# Side-chain swaps in a minibinder against GlcG

The site on GlcG, a protein from Alphaproteobacteria, poses a mixed chemical problem. Aromatic and aliphatic side chains lie close to an arginine, a histidine and an aspartate. A binder has to cover the greasy surface while giving any polar group it buries a replacement for the water it loses.

The target sequence, which may be one domain of the protein: MVALATATQIAQTAFTEGEKHGVTVMSVVVTDAGGHIRLAMRSDSQGIFGVDTATGKARTALGFNRTSLHLSKIFTDPCAVAAITAATGGAFVPLGGGVVVQQDGVTVGAAAVSGGLPDVDEAIIVAAVEAAGLTVLR

The starting binder, a helical protein of 81 residues: SKSAAEEFYELVPIIDKILDDNPGDEVIQLQLEFFEDAKAAAEAAKGMSPAGYQRKIRALRDLLRLILIYMRARLAHKASQ

The two are predicted to dock like this:
């Protein structure tokens, strides 16, 4: 399980990494292995859906055991995505930026960024997770 | 009522048939990797404790339910075009 201290390090590093990519308005969410929020951080100026979107990316990655960017390339029918999103009560967000977090090949949580383009959001959160000494399930 | 394992294994032939019936539908066929992963994970989970197996098979059943909803919505949308 990702401890609160580790989740805090991931989130703080993600904001530093975001600056390198010109993404200064974002949310970062870290969950445990059950998909429950351990930590959420939102930039002062980001709107009310940032944390919800990041949470959805993290939980979607966790549920399918793939990055949410990979899932965005698999779930390509917009009408069918809308159906599954409705069926999950808005929890299904197959957009890049969410990843499964592992330690020694064991899933310990999920993490996500929402703020930039999908591939940039993923790059930010991958860098943050790896800087904490953890791995991302690819 | 049915167990999560019974529900999971009932979904397998349903999803198999959708994949078999739609070989040229790339949107449907892209679901194959999750379907195969879920079947392999269900087999691997049989080595877990009874409680561990129930937690894992419940999650895998829910994943297959989502895939099925997705596939059916895709097919319904195609039919309306």
């Amino acid at each position: 399980m990702v401890a609160l201290a580790t989740a805090t390090q991931i989130a703080q590093t993600a904001f530093t990494e975001g600056e390198k990519h010109g993404v200064t308005v974002m949310s970062v969410v870290v969950t445990d292995a059950g998909g429950h929020i351990r930590l959420a951080m939102r930039s002062d100026s980001q709107g009310i859906f940032g944390v919800d979107t990041a949470t959805g990316k993290a939980r979607t990655a966790l549920g399918f055991n793939r990055t949410s960017l990979h899932l965005s390339k698999i779930f390509t029918d917009p009408c069918a995505v809308a159906a599954i999103t409705a069926a999950t009560g808005g929890a299904f967000v197959p957009l890049g930026g969410g990843v499964v977090v592992q330690q020694d090949g064991v899933t310990v949580g999920a993490a996500a960024v929402s703020g930039g383009l999908p591939d940039v959001d993923e790059a930010i959160i991958v860098a943050a997770v790896e800087a904490a000494g953890l791995t991302v399930l690819r | 009522s049915k167990s999560a394992a019974e529900e999971f294994y009932e979904l397998v032939p349903i999803i198999d048939k959708i994949l078999d019936d739609n070989p040229g539908d790339e949107v449907i066929q892209l679901q194959l990797e999750f379907f195969e992963d879920a079947k392999a994970a269900a087999e691997a989970a049989k080595g877990m404790s009874p409680a561990g197996y129930q937690r894992k098979i419940r999650a895998l059943r829910d994943l297959l339910r989502l895939i099925l909803i997705y596939m059916r919505a895709r097919l319904a949308h195609k039919a309306s075009q």

The binder meets the site with helices 2 and 3. Each step makes one or two swaps in the parent sequence, meaning the best design so far, and is compared with that parent. All structures and binding effects here are model predictions, and experiments might show something different.

## Step 1: R74H

Binder Arg74, on helix 3, lies against target Asp77 and forms a salt bridge with it. Our model estimates that R74H leaves binding about the same, so the parent stays.

Histidine keeps the contact and makes a hydrogen bond to Asp77, which may compensate for the lost ion pair. Elsewhere, binder Gln31 gains a hydrogen bond to the backbone of target Ile74, and binder Tyr70 reaches target Ile84.

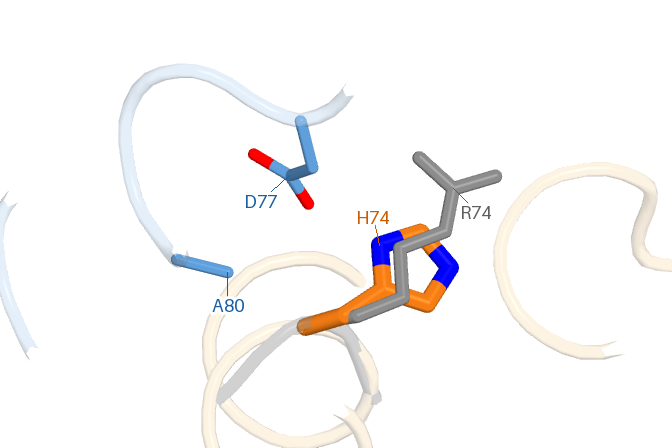
R74H beside target Asp77 and Ala80, with the old side chain gray, the new one orange and target residues blue. Here and below, any dashes link polar atoms that lie close in one sampled model; some don't hold up in repeat predictions, and the text doesn't count them.

## Step 2: Q31W

Binder Gln31, on helix 2, rests on target Phe75. The short version for Q31W: much worse predicted binding, and the swap is dropped.

The model cannot place this variant reliably, so there are no new contacts to read. The large indole ring plausibly needs more room than this position offers.

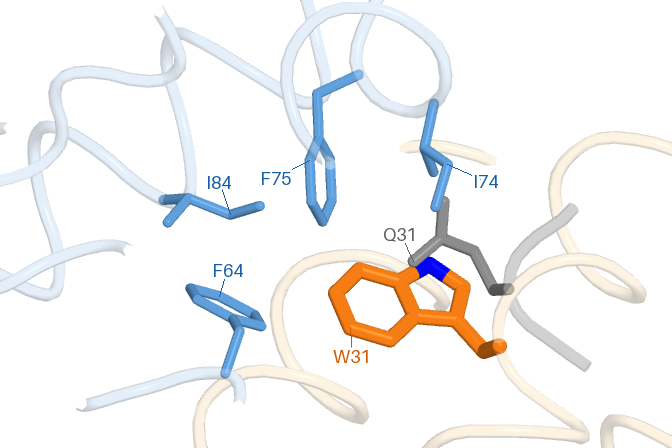
Q31W with target Phe64, Ile74, Phe75 and Ile84.

## Step 3: H77I

Binder His77, late in helix 3, contacts target Cys79. Status of H77I: predicted affinity falls far below that of the parent, which keeps histidine.

No dependable bound arrangement emerges. Isoleucine branches close to the backbone and may fit poorly where a flat, polar ring sits.

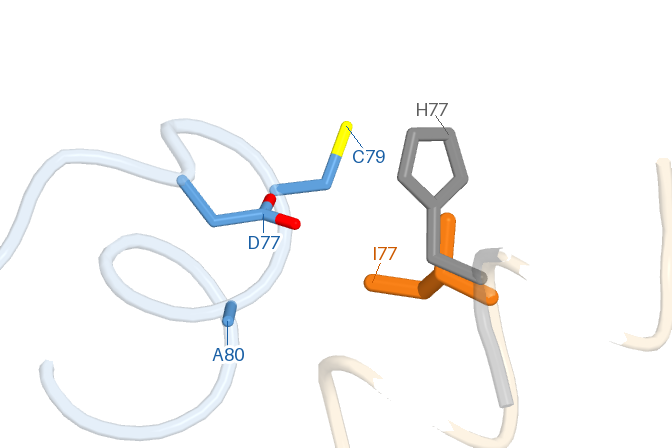
H77I with target Asp77, Cys79 and Ala80.

## Step 4: R74Y

Tyrosine replaces binder Arg74, the salt-bridge partner of target Asp77. The model estimates essentially unchanged binding for R74Y, and arginine stays.

The ring leans on Asp77 without a salt bridge, suggesting that the charge pair is dispensable here. Binder Gln31 again bonds to the target backbone. Binder Tyr70 trades target Val81 for Ile84, which binder Leu66 releases.

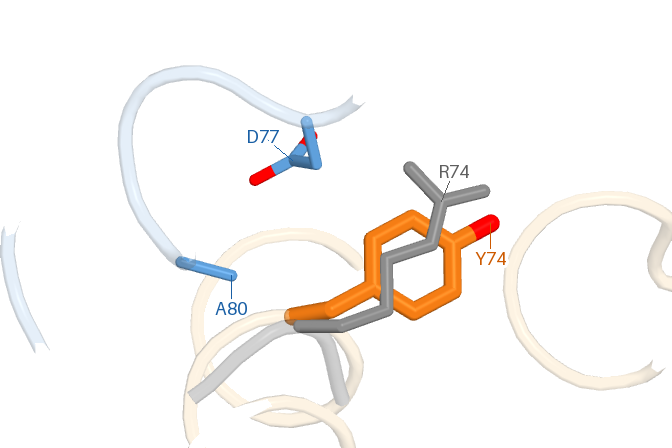
R74Y with target Asp77 and Ala80.

## Step 5: F34L

Binder Phe34, on helix 2, sits centrally among target Phe64, Arg66, Leu71, Ile74 and Phe75. In short, F34L is expected to bind better, and it enters the parent sequence.

Leucine touches the same residues, so a smaller, nonaromatic side chain may let the helices settle more comfortably. Binder Gln31 gains its bond to the backbone of target Ile74, binder Leu30 eases away from that residue, and binder Tyr70 shifts from target Val81 to Ile84. Similar shifts accompany the neutral R74Y, so they do not explain the gain alone.

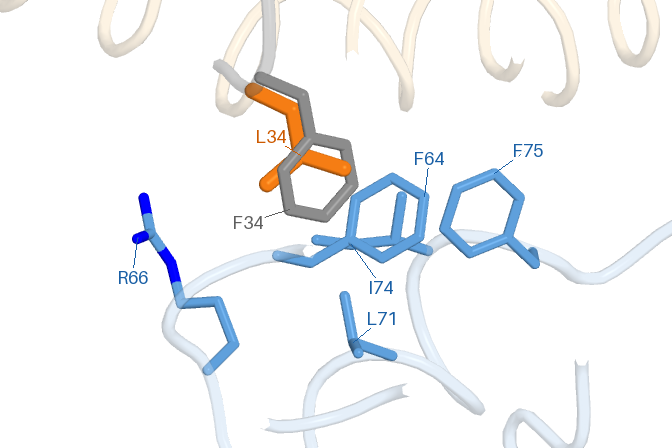
F34L among target Phe64, Arg66, Leu71, Ile74 and Phe75.

## Step 6: L66Y

In this parent, binder Leu66 on helix 3 lies against target Phe64. Status of L66Y: modelled affinity is retained, and the parent is unchanged.

Tyrosine keeps Phe64 and extends to target Ala87 and Thr88. Binder Tyr70 regains target Val81, but binder Leu34 loses Phe64, so the gains and losses may cancel.

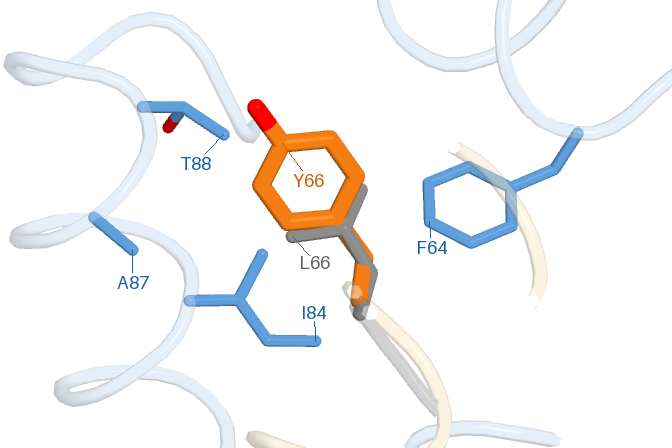
L66Y with target Phe64, Ile84, Ala87 and Thr88.

## Step 7: V27L and R74K

Binder Val27, on helix 2, only grazes target Thr76 and Asp77, while binder Arg74 pairs with that aspartate. Our model estimates that V27L with R74K sharply diminishes binding, and neither is kept.

The complex has no trustworthy geometry, although both swaps look conservative. They may disturb the fit around Asp77, but their effects cannot be separated.

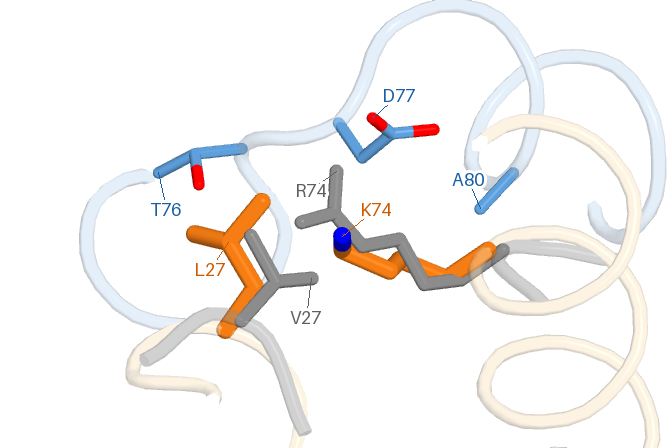
R74K and V27L with target Thr76, Asp77 and Ala80.

## Step 8: L30Y and L66K

Binder Leu30, on helix 2, brushes target Lys73, Ile74 and Thr76, and binder Leu66 contacts target Phe64. The short version for L30Y with L66K: far weaker computed binding, so both are discarded.

The binder's placement becomes uncertain. Burying a lysine charge on a hydrophobic patch is a plausible cost, though the bulkier tyrosine could also contribute.

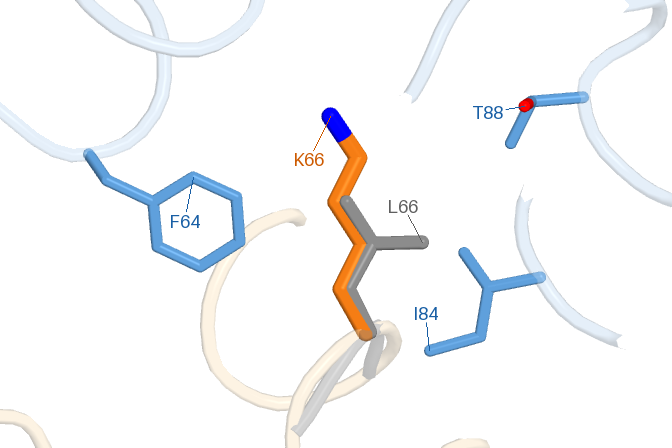
L66K, laid onto the parent's pose, with target Phe64, Ile84 and Thr88.

## Step 9: E33Y

Binder Glu33, on helix 2, forms a salt bridge with target Arg66 and a hydrogen bond with target His70. Status of E33Y: predicted affinity is greatly diminished, and glutamate stays.

The model finds no convincing way to dock this variant. A carboxylate can both balance a positive charge and accept hydrogen bonds, and a bulky, neutral phenol probably cannot fill that double role.

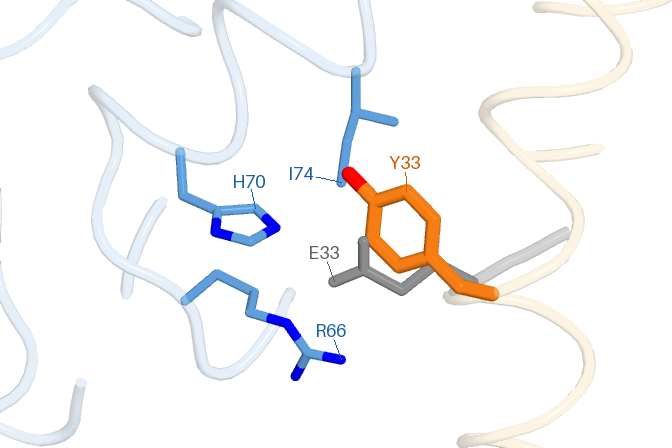
E33Y, laid onto the parent's pose, with target Arg66, His70 and Ile74.

## Step 10: S3T

Binder Ser3 lies in a loop near the amino terminus and has no lasting contact with the target. By the model's estimate, S3T makes no real difference to binding, and it is not carried forward.

Threonine also stays clear of the target, consistent with a mild change away from the interface.

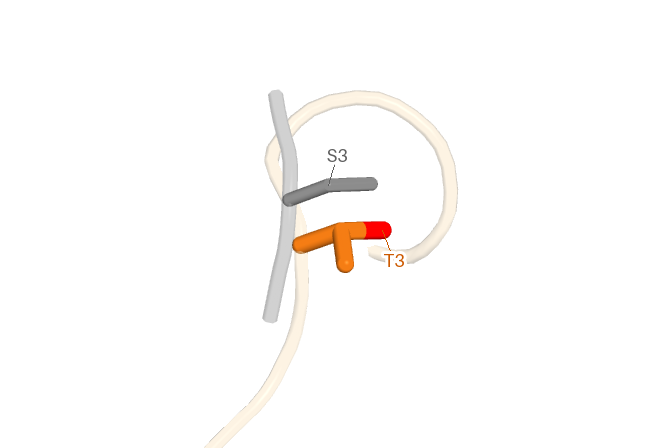
S3T, with no target residue close enough to draw.

## Step 11: R74H

Binder Arg74 still forms its salt bridge with target Asp77, now in a parent carrying Leu34. In brief, R74H gives better predicted binding and joins the parent sequence.

Histidine lies against Asp77 and hydrogen-bonds to it, just as in step 1, where the swap is neutral. These contacts do not explain the difference. Leu34 may seat the binder in a way that suits the shorter side chain, a reminder that a swap's value can depend on its background.

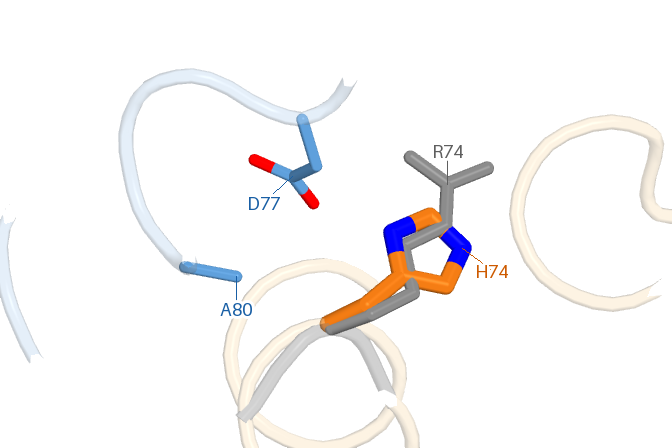
R74H with target Asp77 and Ala80.

## Step 12: L30P and Q31R

Binder Leu30 skims target Lys73, Ile74 and Thr76. Its neighbor Gln31 rests on target Phe75 and bonds to the backbone of Ile74. Status of L30P with Q31R: computed affinity drops steeply, and the parent stands.

No reliable complex is obtained. Proline lacks the amide hydrogen that a helix needs and may distort helix 2, while arginine brings bulk and charge to a nonpolar surface. Either could be responsible.

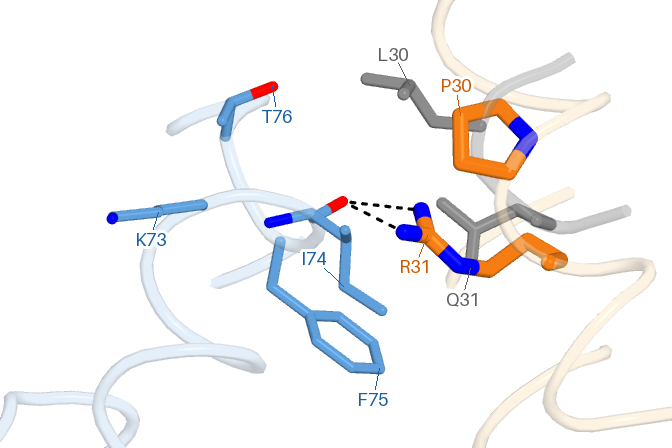
Q31R and L30P with target Lys73, Ile74, Phe75 and Thr76.

## Step 13: V27K and E33L

Binder Val27 lightly touches target Thr76 and Asp77, and binder Glu33 engages target Arg66 and His70. Our model estimates that V27K with E33L weakens binding greatly, so the pair is dropped.

Lysine makes fuller contact with Thr76 and Asp77. Leucine still touches Arg66, but the salt bridge and the hydrogen bond to His70 are gone. Together with E33Y, this points to the lost carboxylate, although V27K is not tested alone.

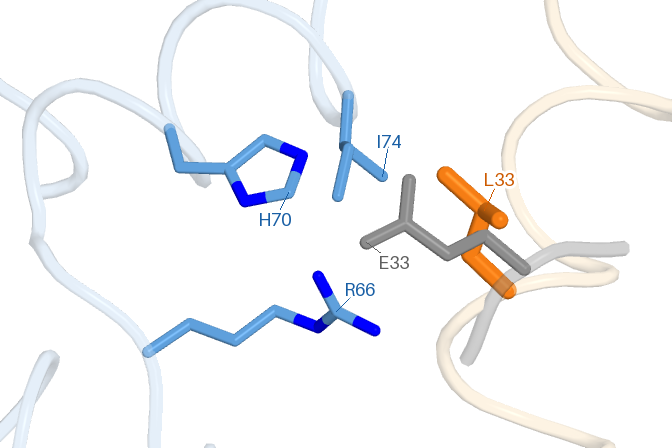
E33L with target Arg66, His70 and Ile74.

## Step 14: L63R and Y70H

On helix 3, binder Leu63 contacts target Phe64. Binder Tyr70 lies against target Phe75, Asp77, Ala80 and Ile84, and hydrogen-bonds to the backbone of Thr76 and Asp77. The short version for L63R with Y70H: much poorer expected binding, and neither is kept.

The model cannot settle on a binding mode. Histidine is probably too short to reproduce tyrosine's backbone bonds, and arginine puts a charge at a hydrophobic contact. Their shares of the loss are unknown.

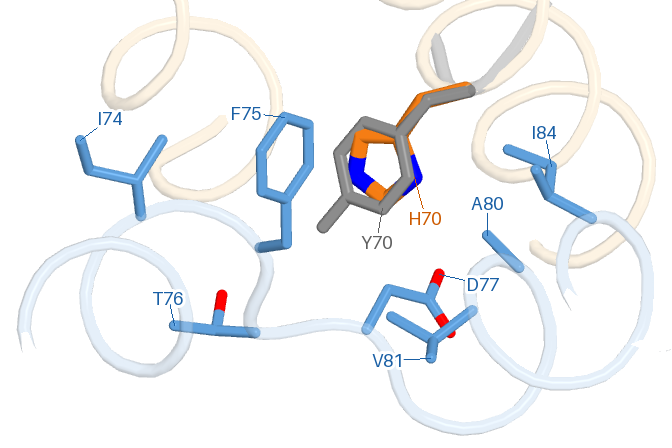
Y70H, laid onto the parent's pose, with target residues including Phe75, Thr76, Asp77 and Ala80.

## Step 15: D20K

Binder Asp20, on helix 1, has no persistent partner on the target. Status of D20K: predicted affinity is about level with the parent, which keeps aspartate.

Lysine finds no partner either, which probably explains why even a charge reversal matters so little.

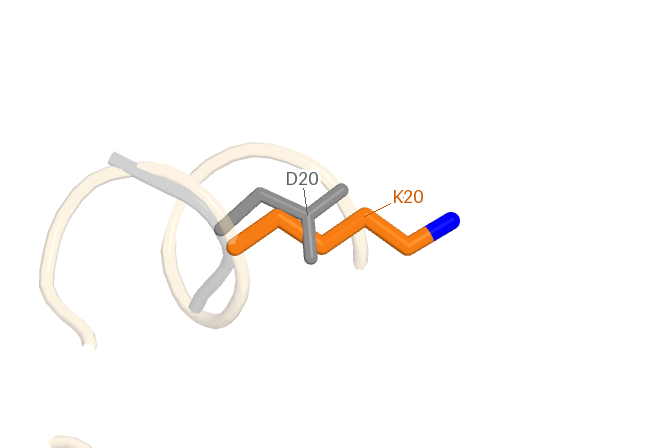
D20K, with no target residue near enough to show.

## Step 16: L63M and I69K

On helix 3 of this parent, binder Leu63 contacts target Phe64 and binder Ile69 contacts target Ile84. The model estimates that L63M with I69K boosts binding, and both enter the parent sequence.

Methionine keeps Phe64, and binder Ile67 now joins it there. Lysine only grazes Ile84, and binder Tyr70 loses its contact with that residue. Flexible methionine may allow closer packing around Phe64, but neither swap can be credited alone.

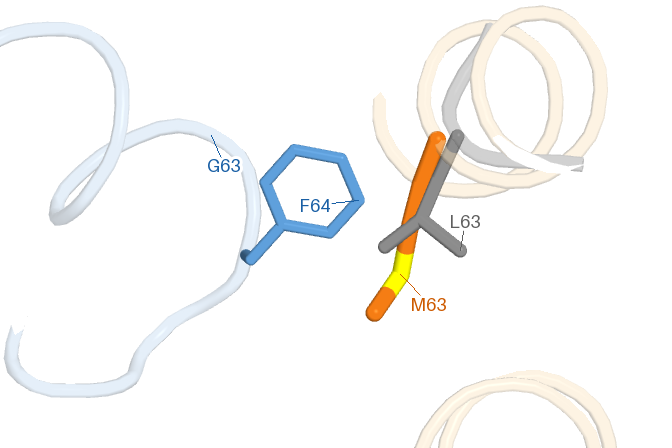
L63M with target Gly63 and Phe64.

## Step 17: Q31L

Binder Gln31 touches target Phe75 and hydrogen-bonds to the backbone of target Ile74. In short, Q31L is predicted to bind about as well, so glutamine stays.

Leucine gives up the hydrogen bond but lies against both residues, and binder Leu30 regains Ile74. The added hydrophobic contact may offset the lost bond, without the bulk of tryptophan.

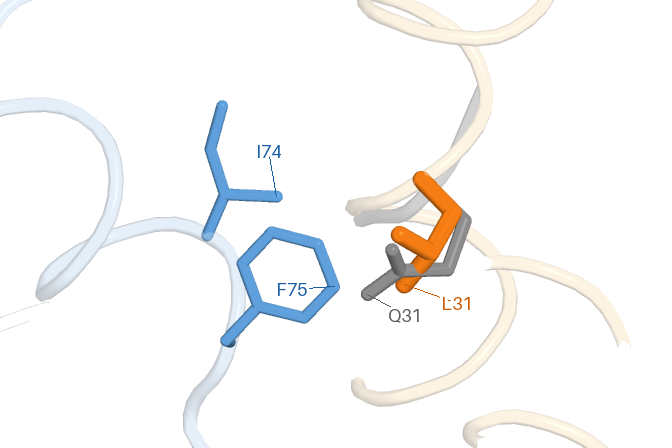
Q31L with target Ile74 and Phe75.

## The resulting design

The best design overall carries F34L, L63M, I69K and R74H. It is predicted to bind far better than the start, and its interface is modelled with confidence.

Its sequence: SKSAAEEFYELVPIIDKILDDNPGDEVIQLQLELFEDAKAAAEAAKGMSPAGYQRKIRALRDMLRLILKYMRAHLAHKASQ

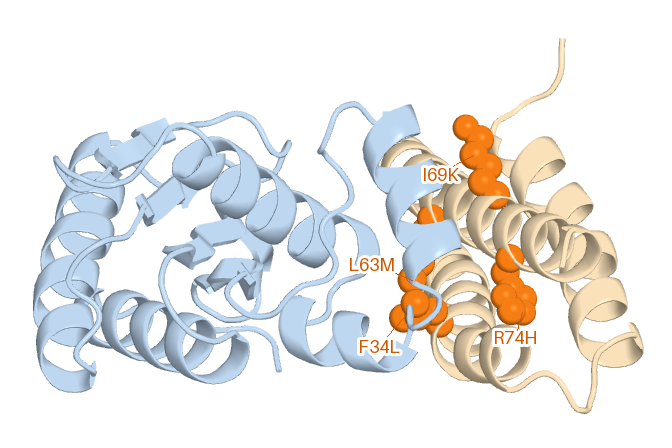
The final complex, with the target pale blue, the binder pale orange and the side chains that differ from the start as orange spheres.

## What this target wants from a binder

The predictions favor a hydrophobic center with polar partners on either side. At binder position 34, leucine is preferred to phenylalanine against target Phe64, Leu71, Ile74 and Phe75. Binder Met63, Leu66 and Ile67 gather around Phe64, with Met63 supported only in combination with Lys69. Binder Tyr70 supplies both a ring for target Phe75 and Ala80 and hydrogen bonds to the target backbone at Thr76 and Asp77.

On one side, the predictions favor an acidic binder Glu33 facing target Arg66 and His70, with binder Asp37 also pairing with the arginine. On the other, they favor binder His74 against target Asp77, at least once Leu34 is present, and binder His77 against target Cys79.

Binder position 31 accepts glutamine or leucine, position 66 accepts leucine or tyrosine, and the swaps at positions 3 and 20 make little difference. The predictions argue most directly against tryptophan at 31, tyrosine at 33 and isoleucine at 77. Paired swaps suggest, less certainly, avoiding proline within helix 2, positive charge at 31, 63 or 66, leucine at 33, histidine at 70, and Leu27 together with Lys74.